User: The target is a serine protease: MLIPHRTHLACLLLPLVTACVGTREAADATLRIYGETGSELGVCTSYGMVFLGRTVRAGYIDVEAHFGDGPNLEATVVEPIGHGLYTAETEIRLPAVRLKFHDPKAGDELILRGRTEDGAWEEDVTVKVDDHVHGLLITAPAIMLSRDDQVGAGVFWSNPFDSNDRRLIGLVSARIRIEGKTYLSVLGPRDLWRLVTHRRDLLRRKPWIYREDIM
The starting minibinder is: STEIILNLNLTDYPDIDSLPFKEDDRTYKIFDIDIYSKADNSLLLNVLILVEEYEDEDGDLVIMVWVDVSDEDAEVYKSLDDDGNLFIRIDF

Backbone model:
């Protein structure tokens, strides 16, 4: 129980504990994927699973189940969707996050999430730049960048006033070095739209179709 | 229940090319609209709208509109006025 330097404010700790629920949901959607050549990270979204597909050769993956003690889940559909992204399906519905299609701006504070064999991890990150020359780049603490498990990790929106507002913005695609500093390159909203258009069968309402005799 | 009305101006489709999503003979636009509580800044509803525009085999312009909302129980209604404005009403 954390009291803000005074013992009579114990009620403030209850909201903080409740706020951790949304963080757990985003961690549960963060996946370890076992492909033919190793493992990689991915994220389960309301439009299906999204990942880089670096371990895929013949289109087979298994997905680590985090919400129970069951075996890994075999994917039934594994396919590229463009922009360096893959999607997949499993027979059992996984915990999933929604997407956020807001173009990040320099200085935006976001959350990077991944998973090791020991469980989920997260780090605060900052948008360095989103421009035509570099694409979307983020920075992280130096201790985070000394590890090599960031590729494929999810970059998440975070609303400090709503723990359930933890939507996916992008996936880390690479570590890059610019003028002696290491950054993470991110496939962001301008890449993730491919998932929505590829999986529009998962949109719950039928489209309204309008033809050119526009009133 | 709460009601919101969104207006998409279909007659202004040259602006759709300023979006990041143009590919081949099709133009895509995604609207990502958040409705927040003024009382506590919590997210009340997220609305994602996918617009796809292309020419069919007869040369006619086809515009397809999908609406996805974060509230599974929300009711979504669409209407089009004489000026080409698409109105999307959401009751949640």
């Amino acid at each position: 129980m954390l009291i803000p330097h005074r013992t009579h404010l114990a009620c403030l700790l209850l909201p903080l504990v409740t706020a951790c629920v949304g963080t757990r949901e985003a961690a549960d959607a963060t996946l370890r994927i076992y492909g033919e050549t190793g493992s990689e990270l991915g994220v389960c979204t309301s439009y299906g699973m999204v990942f880089l597909g670096r371990t895929v050769r013949a289109g087979y993956i298994d997905v680590e189940a985090h919400f129970g003690d069951g075996p890994n889940l075999e994917a039934t559909v594994v396919e590229p969707i463009g922009h360096g992204l893959y999607t997949a399906e499993t027979e059992i519905r996984l915990p999933a996050v929604r997407l956020k299609f807001h173009d990040p701006k320099a200085g935006d504070e976001l959350i990077l999430r991944g998973r090791t064999e020991d469980g989920a991890w997260e780090e605060d990150v900052t948008v360095k730049v989103d421009d035509h020359v570099h694409g979307l780049l983020i920075t992280a603490p130096a201790i985070m960048l000394s590890r090599d498990d960031q590729v494929g990790a999810g970059v998440f929106w975070s609303n400090p006033f709503d723990s359930n507002d933890r939507r996916l913005i992008g996936l880390v695609s690479a570590r890059i070095r610019i003028e002696g500093k290491t950054y993470l390159s991110v496939l962001g909203p301008r890449d993730l739209w491919r998932l929505v258009t590829h999986r529009r069968d998962l949109l719950r309402r039928k489209p309204w179709i309008y033809r050119e005799d526009i009133m | 229940s709460t009601e919101i009305i969104l207006n998409l101006n279909l007659t202004d489709y040259p602006d759709i090319d300023s979006l990041p999503f143009k590919e081949d003979d099709r133009t895509y636009k995604i609207f990502d609209i958040d409705i927040y509580s003024k009382a506590d800044n919590s997210l009340l509803l997220n609305v994602l709208i996918l617009v796809e525009e292309y020419e069919d085999e007869d040369g006619d312009l086809v515009i397809m509109v999908w609406v996805d909302v974060s509230d599974e129980d929300a009711e979504v209604y669409k209407s089009l006025d004489d000026d080409g404005n698409l109105f999307i009403r959401i009751d949640f």
All structures and effects on binding here are computed from a model's assessment of the interface, not measured.

How does the first candidate, with binder changes Y28S/D81N, fare?

Advisor: It scores far below the starting design and has no reliable predicted pose. Binder Tyr28 rests against target Trp193 and Thr197, while binder Asp81 makes no lasting contact. Serine probably cannot replace the ring's packing, although the two changes are not tested separately.

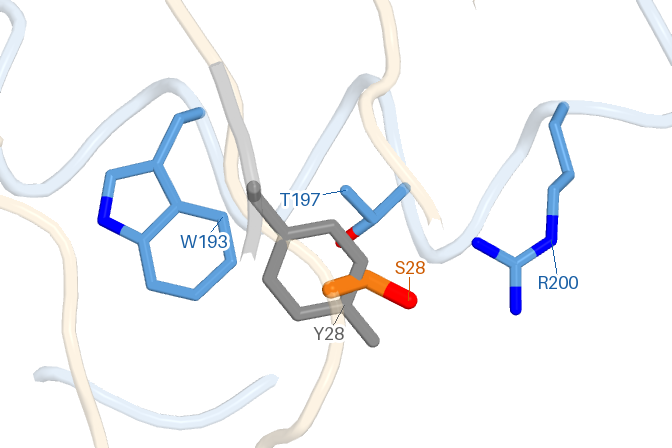
Y28S beside target Trp193, Thr197 and Arg200, with the old side chain gray, the new one orange and target residues blue. In every panel, a dashed line is a polar contact in that particular model; a bond that most other predictions lack is treated as absent in the text.

User: What about D34Q/A74N?

Advisor: This pair is expected to hurt greatly, and its placement becomes uncertain. Binder Asp34 forms salt bridges with target Lys100 and Arg167, which neutral glutamine cannot reproduce. That seems the likelier cause, since Ala74, in a binder loop, has no steady partner.

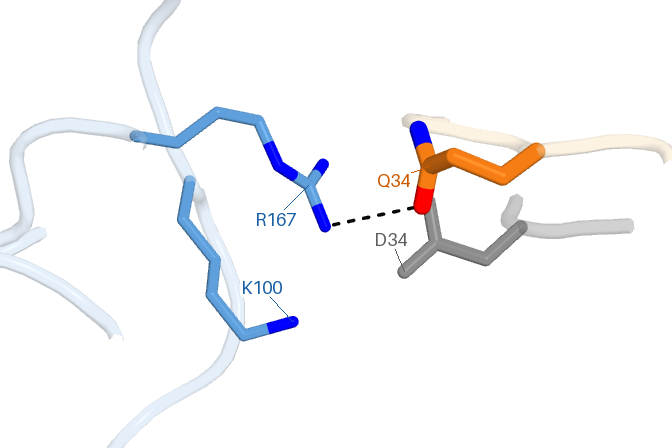
D34Q with target Lys100 and Arg167.

User: And L10A/L61G/D81S?

Advisor: The calculation strongly disfavors it and settles on no dependable complex. Binder Leu10 lies against target Tyr210, and binder Leu61 pairs its backbone with target Glu212. Shortening both leucines removes packing surface, and flexible glycine may also loosen the strand.

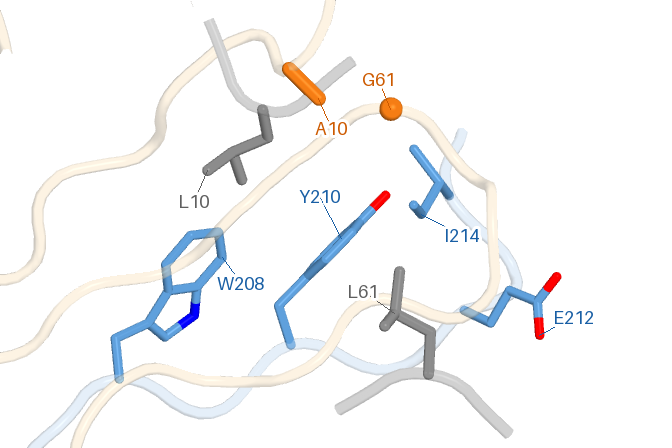
L61G and L10A with target Trp208, Tyr210, Glu212 and Ile214.

User: What does V62L/V76N/D81W do?

Advisor: It is expected to reduce affinity sharply. Binder Val62 only grazes target Ile209 through Arg211, while binder Val76 leans on target Arg205. Polar asparagine may suit that strand position poorly, but without a trustworthy new pose the cause stays open.

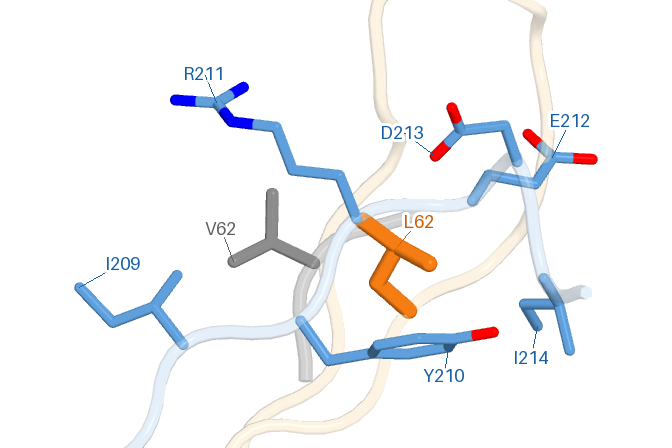
V62L alongside target Ile209 through Ile214.

User: How does E23R/L61D compare?

Advisor: It scores about level with the start, which remains the best design so far. Binder Glu23 touches target Trp193 and forms a salt bridge with Arg194; arginine instead meets target Ile81 and brings a positive charge near Arg194. Binder Asp61 keeps the backbone hydrogen bond to target Glu212 despite their like charges. Neither original side chain appears essential.

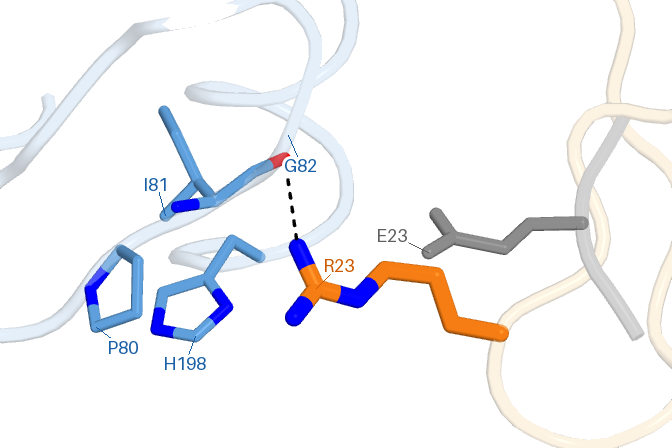
E23R with target Pro80, Ile81, Gly82 and His198.

User: What happens with I30V/D81N?

Advisor: This candidate is expected to hurt badly, leaving no convincing pose. Binder Ile30 contacts target Phe101 and Trp193, and valine, a carbon shorter, may fill that space less well. However, every candidate changing binder Asp81 so far has dropped steeply, so that change could also contribute.

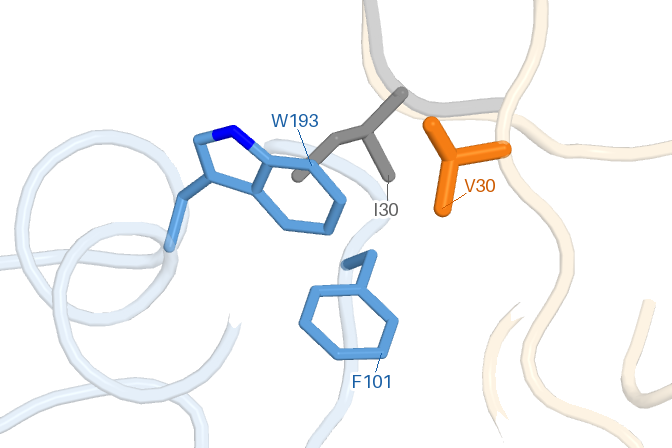
I30V with target Phe101 and Trp193.

User: And E23D/D40F/L86V?

Advisor: Predicted affinity is essentially unchanged, so these changes are not kept. Binder position 23 loses target Trp193 and Arg194, position 40 its faint contact with Phe161, and position 86 its packing against Trp208. Those contacts may be dispensable, or offset by gains such as a hydrogen bond from binder Tyr36 to target Asn159.

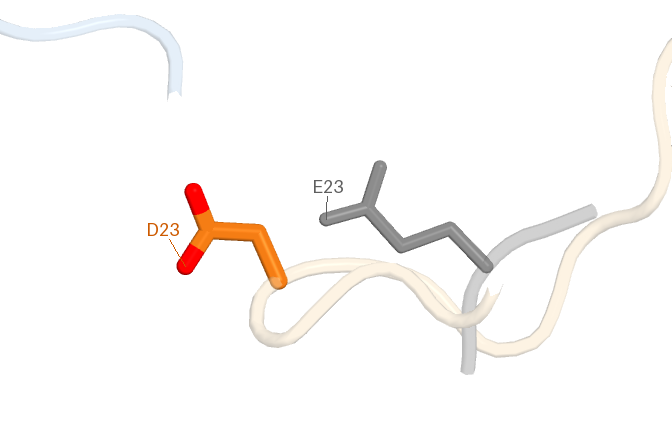
E23D, with no target residue close enough to draw.

User: What is the prediction for Y36L/L48K/D81A?

Advisor: It scores far below the start, with no clear docking arrangement. Binder Leu48 sits against target Phe101, whereas binder Tyr36 only brushes the target. Placing lysine's charge on a hydrophobic patch near target Arg98 and Lys100 is plausibly costly, though the accompanying changes prevent a firm attribution.

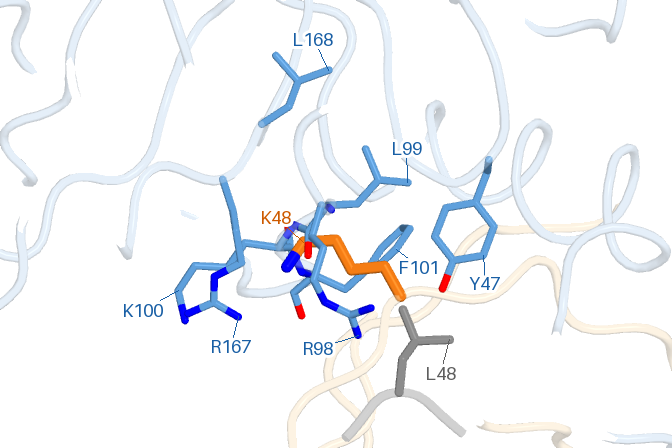
L48K with nearby target residues, including Arg98, Lys100, Phe101 and Arg167.

User: How about D17H/F87R?

Advisor: This pair is expected to help and becomes the best design so far. Neither the loop position 17 nor the strand position 87 of the binder steadily touches the target, before or after. Elsewhere, binder Leu10 and Val65 gain packing against target Trp208, while binder Leu80 loses target Tyr210. The contacts offer no direct explanation.

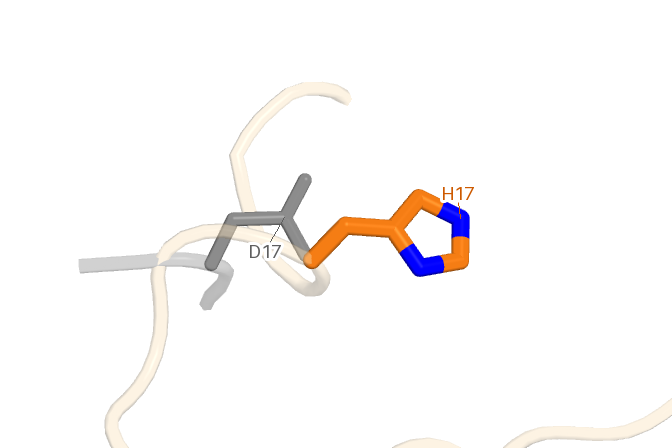
D17H, with no target residue near enough to show.

User: On that background, what does D34W/Y36S/V69A do?

Advisor: It is expected to reduce affinity. Binder Trp34 lies against target Asp165 and Arg167, but aspartate's salt bridges to Lys100 and Arg167 are gone. Binder Ser36 loses tyrosine's light contacts, and Ala69 still skims target Arg98 and Arg205. Together with the D34Q candidate, this suggests that position 34 needs its negative charge.

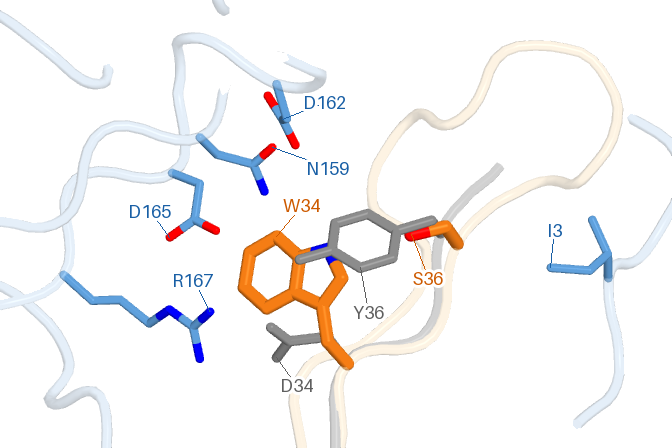
D34W and Y36S with target Asn159, Asp162, Asp165 and Arg167.

User: And L10D/N46E/L80I?

Advisor: The calculation rates it about even with the best design so far, which stays. Binder Asn46 hydrogen-bonds to target Arg98; glutamate forms salt bridges with Arg98 and Arg167 but also approaches the target's negative Asp165. Binder Asp10 loses target Trp208, and binder Ile80 trades Trp208 for Tyr210. The gains and losses may cancel.

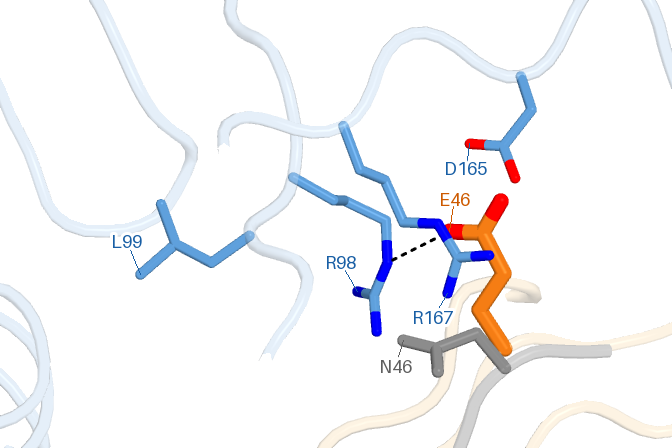
N46E with target Arg98, Leu99, Asp165 and Arg167.

User: What comes of N46F/V65W/A74T?

Advisor: It is strongly disfavored by the calculation, and the binder shifts. Binder Phe46 rests against target Arg98 and Arg167 without asparagine's hydrogen bond. Binder Trp65 loses valine's backbone pairing and packing with target Trp208, and position 74 loses a backbone hydrogen bond to target Arg205. Any of these losses could matter.

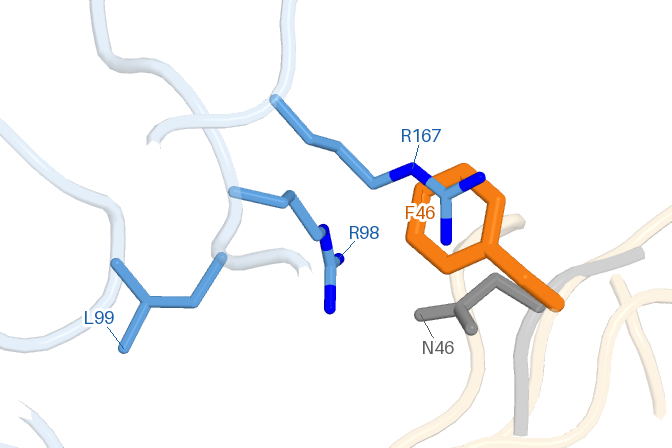
N46F with target Arg98, Leu99 and Arg167.

User: How does Y36L/N41F/N46W fare?

Advisor: It scores far below the best design so far, also in an altered pose. Binder Trp46 touches target Arg98 but no longer hydrogen-bonds to it, binder Phe41 loses target Phe161, and binder Leu36 has no steady contact. Across the variants, position 46 seems to prefer a polar partner for Arg98 over a bulky ring, though it never changes alone.

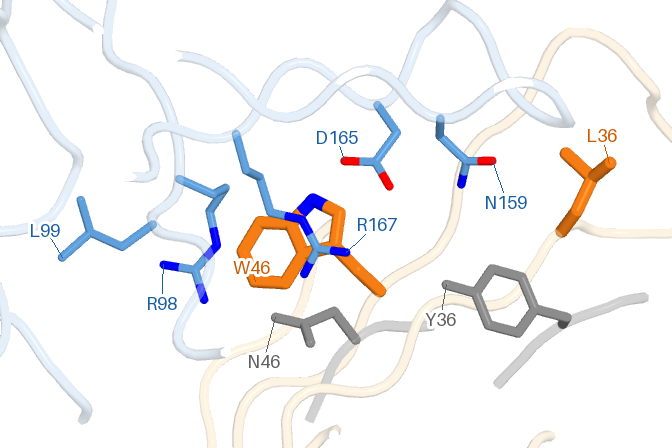
N46W and Y36L with target Arg98, Asn159, Asp165 and Arg167.

User: What about P20T/V51A/M64D?

Advisor: This candidate is expected to enhance affinity and becomes the best design so far. Binder Met64 lies against target Pro207 and Ile209; aspartate instead forms salt bridges with Arg200 and Arg204 on a target helix. The pose moves, bringing binder Leu19 onto target Phe101 and Asp103 and binder Phe21 onto target Pro189, while binder Leu10 leaves target Trp208. Charge pairing is a plausible explanation, but the changes at positions 20 and 51, though without steady contacts, could contribute through the fold.

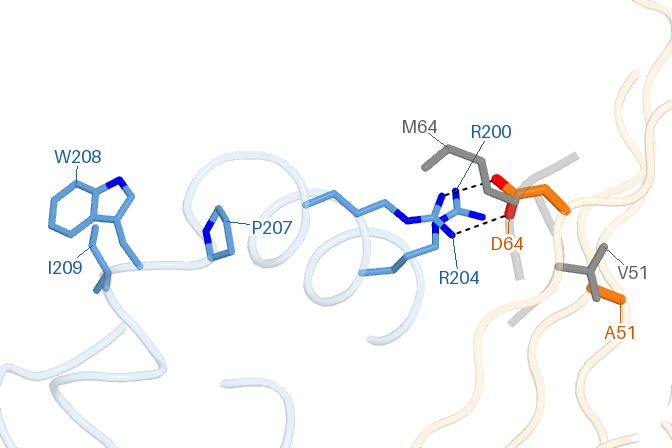
M64D and V51A with target Arg200, Arg204, Pro207, Trp208 and Ile209.

User: Building on that, what does D24G/S70E do?

Advisor: It is expected to hurt severely. Both positions are in binder loops: 24 has no lasting contact either way, and Glu70 touches target Arg98 as serine does. These local contacts do not explain the drop. The pose shifts, however, and binder Ile30 and Leu50 lose target Val196, which may weaken the hydrophobic center.

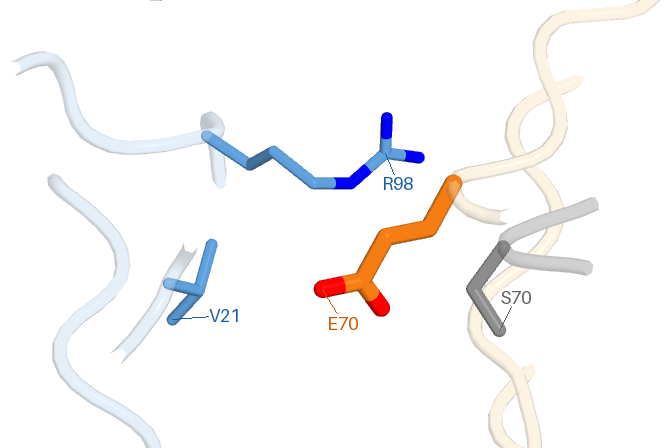
S70E with target Val21 and Arg98.

User: And L10E/F21M/S70E?

Advisor: It scores below the best design so far. Binder Met21 keeps target Arg190 and Trp193 but loses phenylalanine's contact with Pro189, while position 10 stays off the interface. In the shifted pose, binder His17 gains target Lys100, His102 and Trp157, yet binder Ile30 and Leu50 again leave Val196. That repetition casts suspicion on S70E without isolating it.

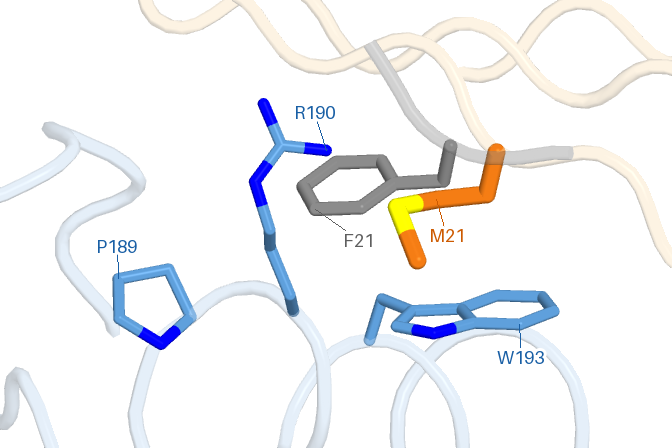
F21M with target Pro189, Arg190 and Trp193.

User: Which design is best overall?

Advisor: The one carrying D17H/P20T/V51A/M64D/F87R scores far above the start and has a confidently predicted interface. Its sequence is: STEIILNLNLTDYPDIHSLTFKEDDRTYKIFDIDIYSKADNSLLLNVLILAEEYEDEDGDLVIDVWVDVSDEDAEVYKSLDDDGNLRIRIDF

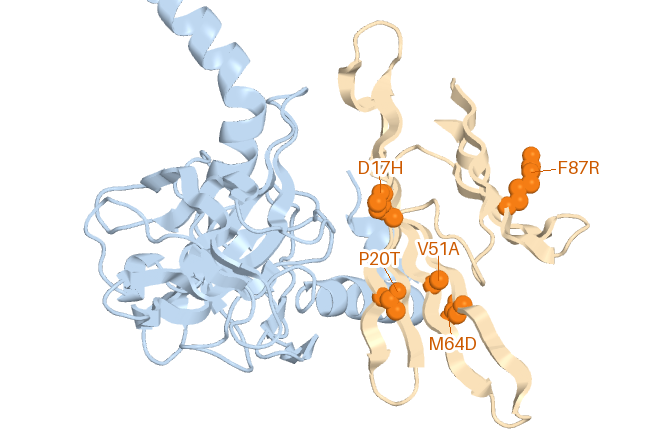
The final complex, with the target pale blue, the binder pale orange and side chains that differ from the start as orange spheres.

User: What does this target want from a binder?

Advisor: The predictions favor a sheet with a hydrophobic center and an acidic rim. Binder Leu19, Phe21, Tyr28, Ile30, Leu48, Leu50 and Trp66 cover the target surface around Phe101, Trp193, Val196 and Thr197, where sizeable nonpolar or aromatic side chains appear to fit best.

Around them, binder acids meet target bases: Asp32 with Arg167, Asp34 with Lys100 and Arg167, Glu52 with Arg200, Asp64 with Arg200 and Arg204, Asp68 with Arg98, and Glu72 with Arg93. Binder Asn46 adds a hydrogen bond to Arg98. The initial backbone pairing along target Trp208 through Glu212 is absent from the final interface, so it seems optional.

The calculation disfavors candidates that shrink binder Tyr28 or Ile30, neutralize Asp34, or place lysine at 48, an aromatic ring at 46 or glutamate at 70. Replacing binder Asp81 also always accompanies a large drop, despite its lack of steady contacts. Since every candidate combines changes, these preferences remain inferences.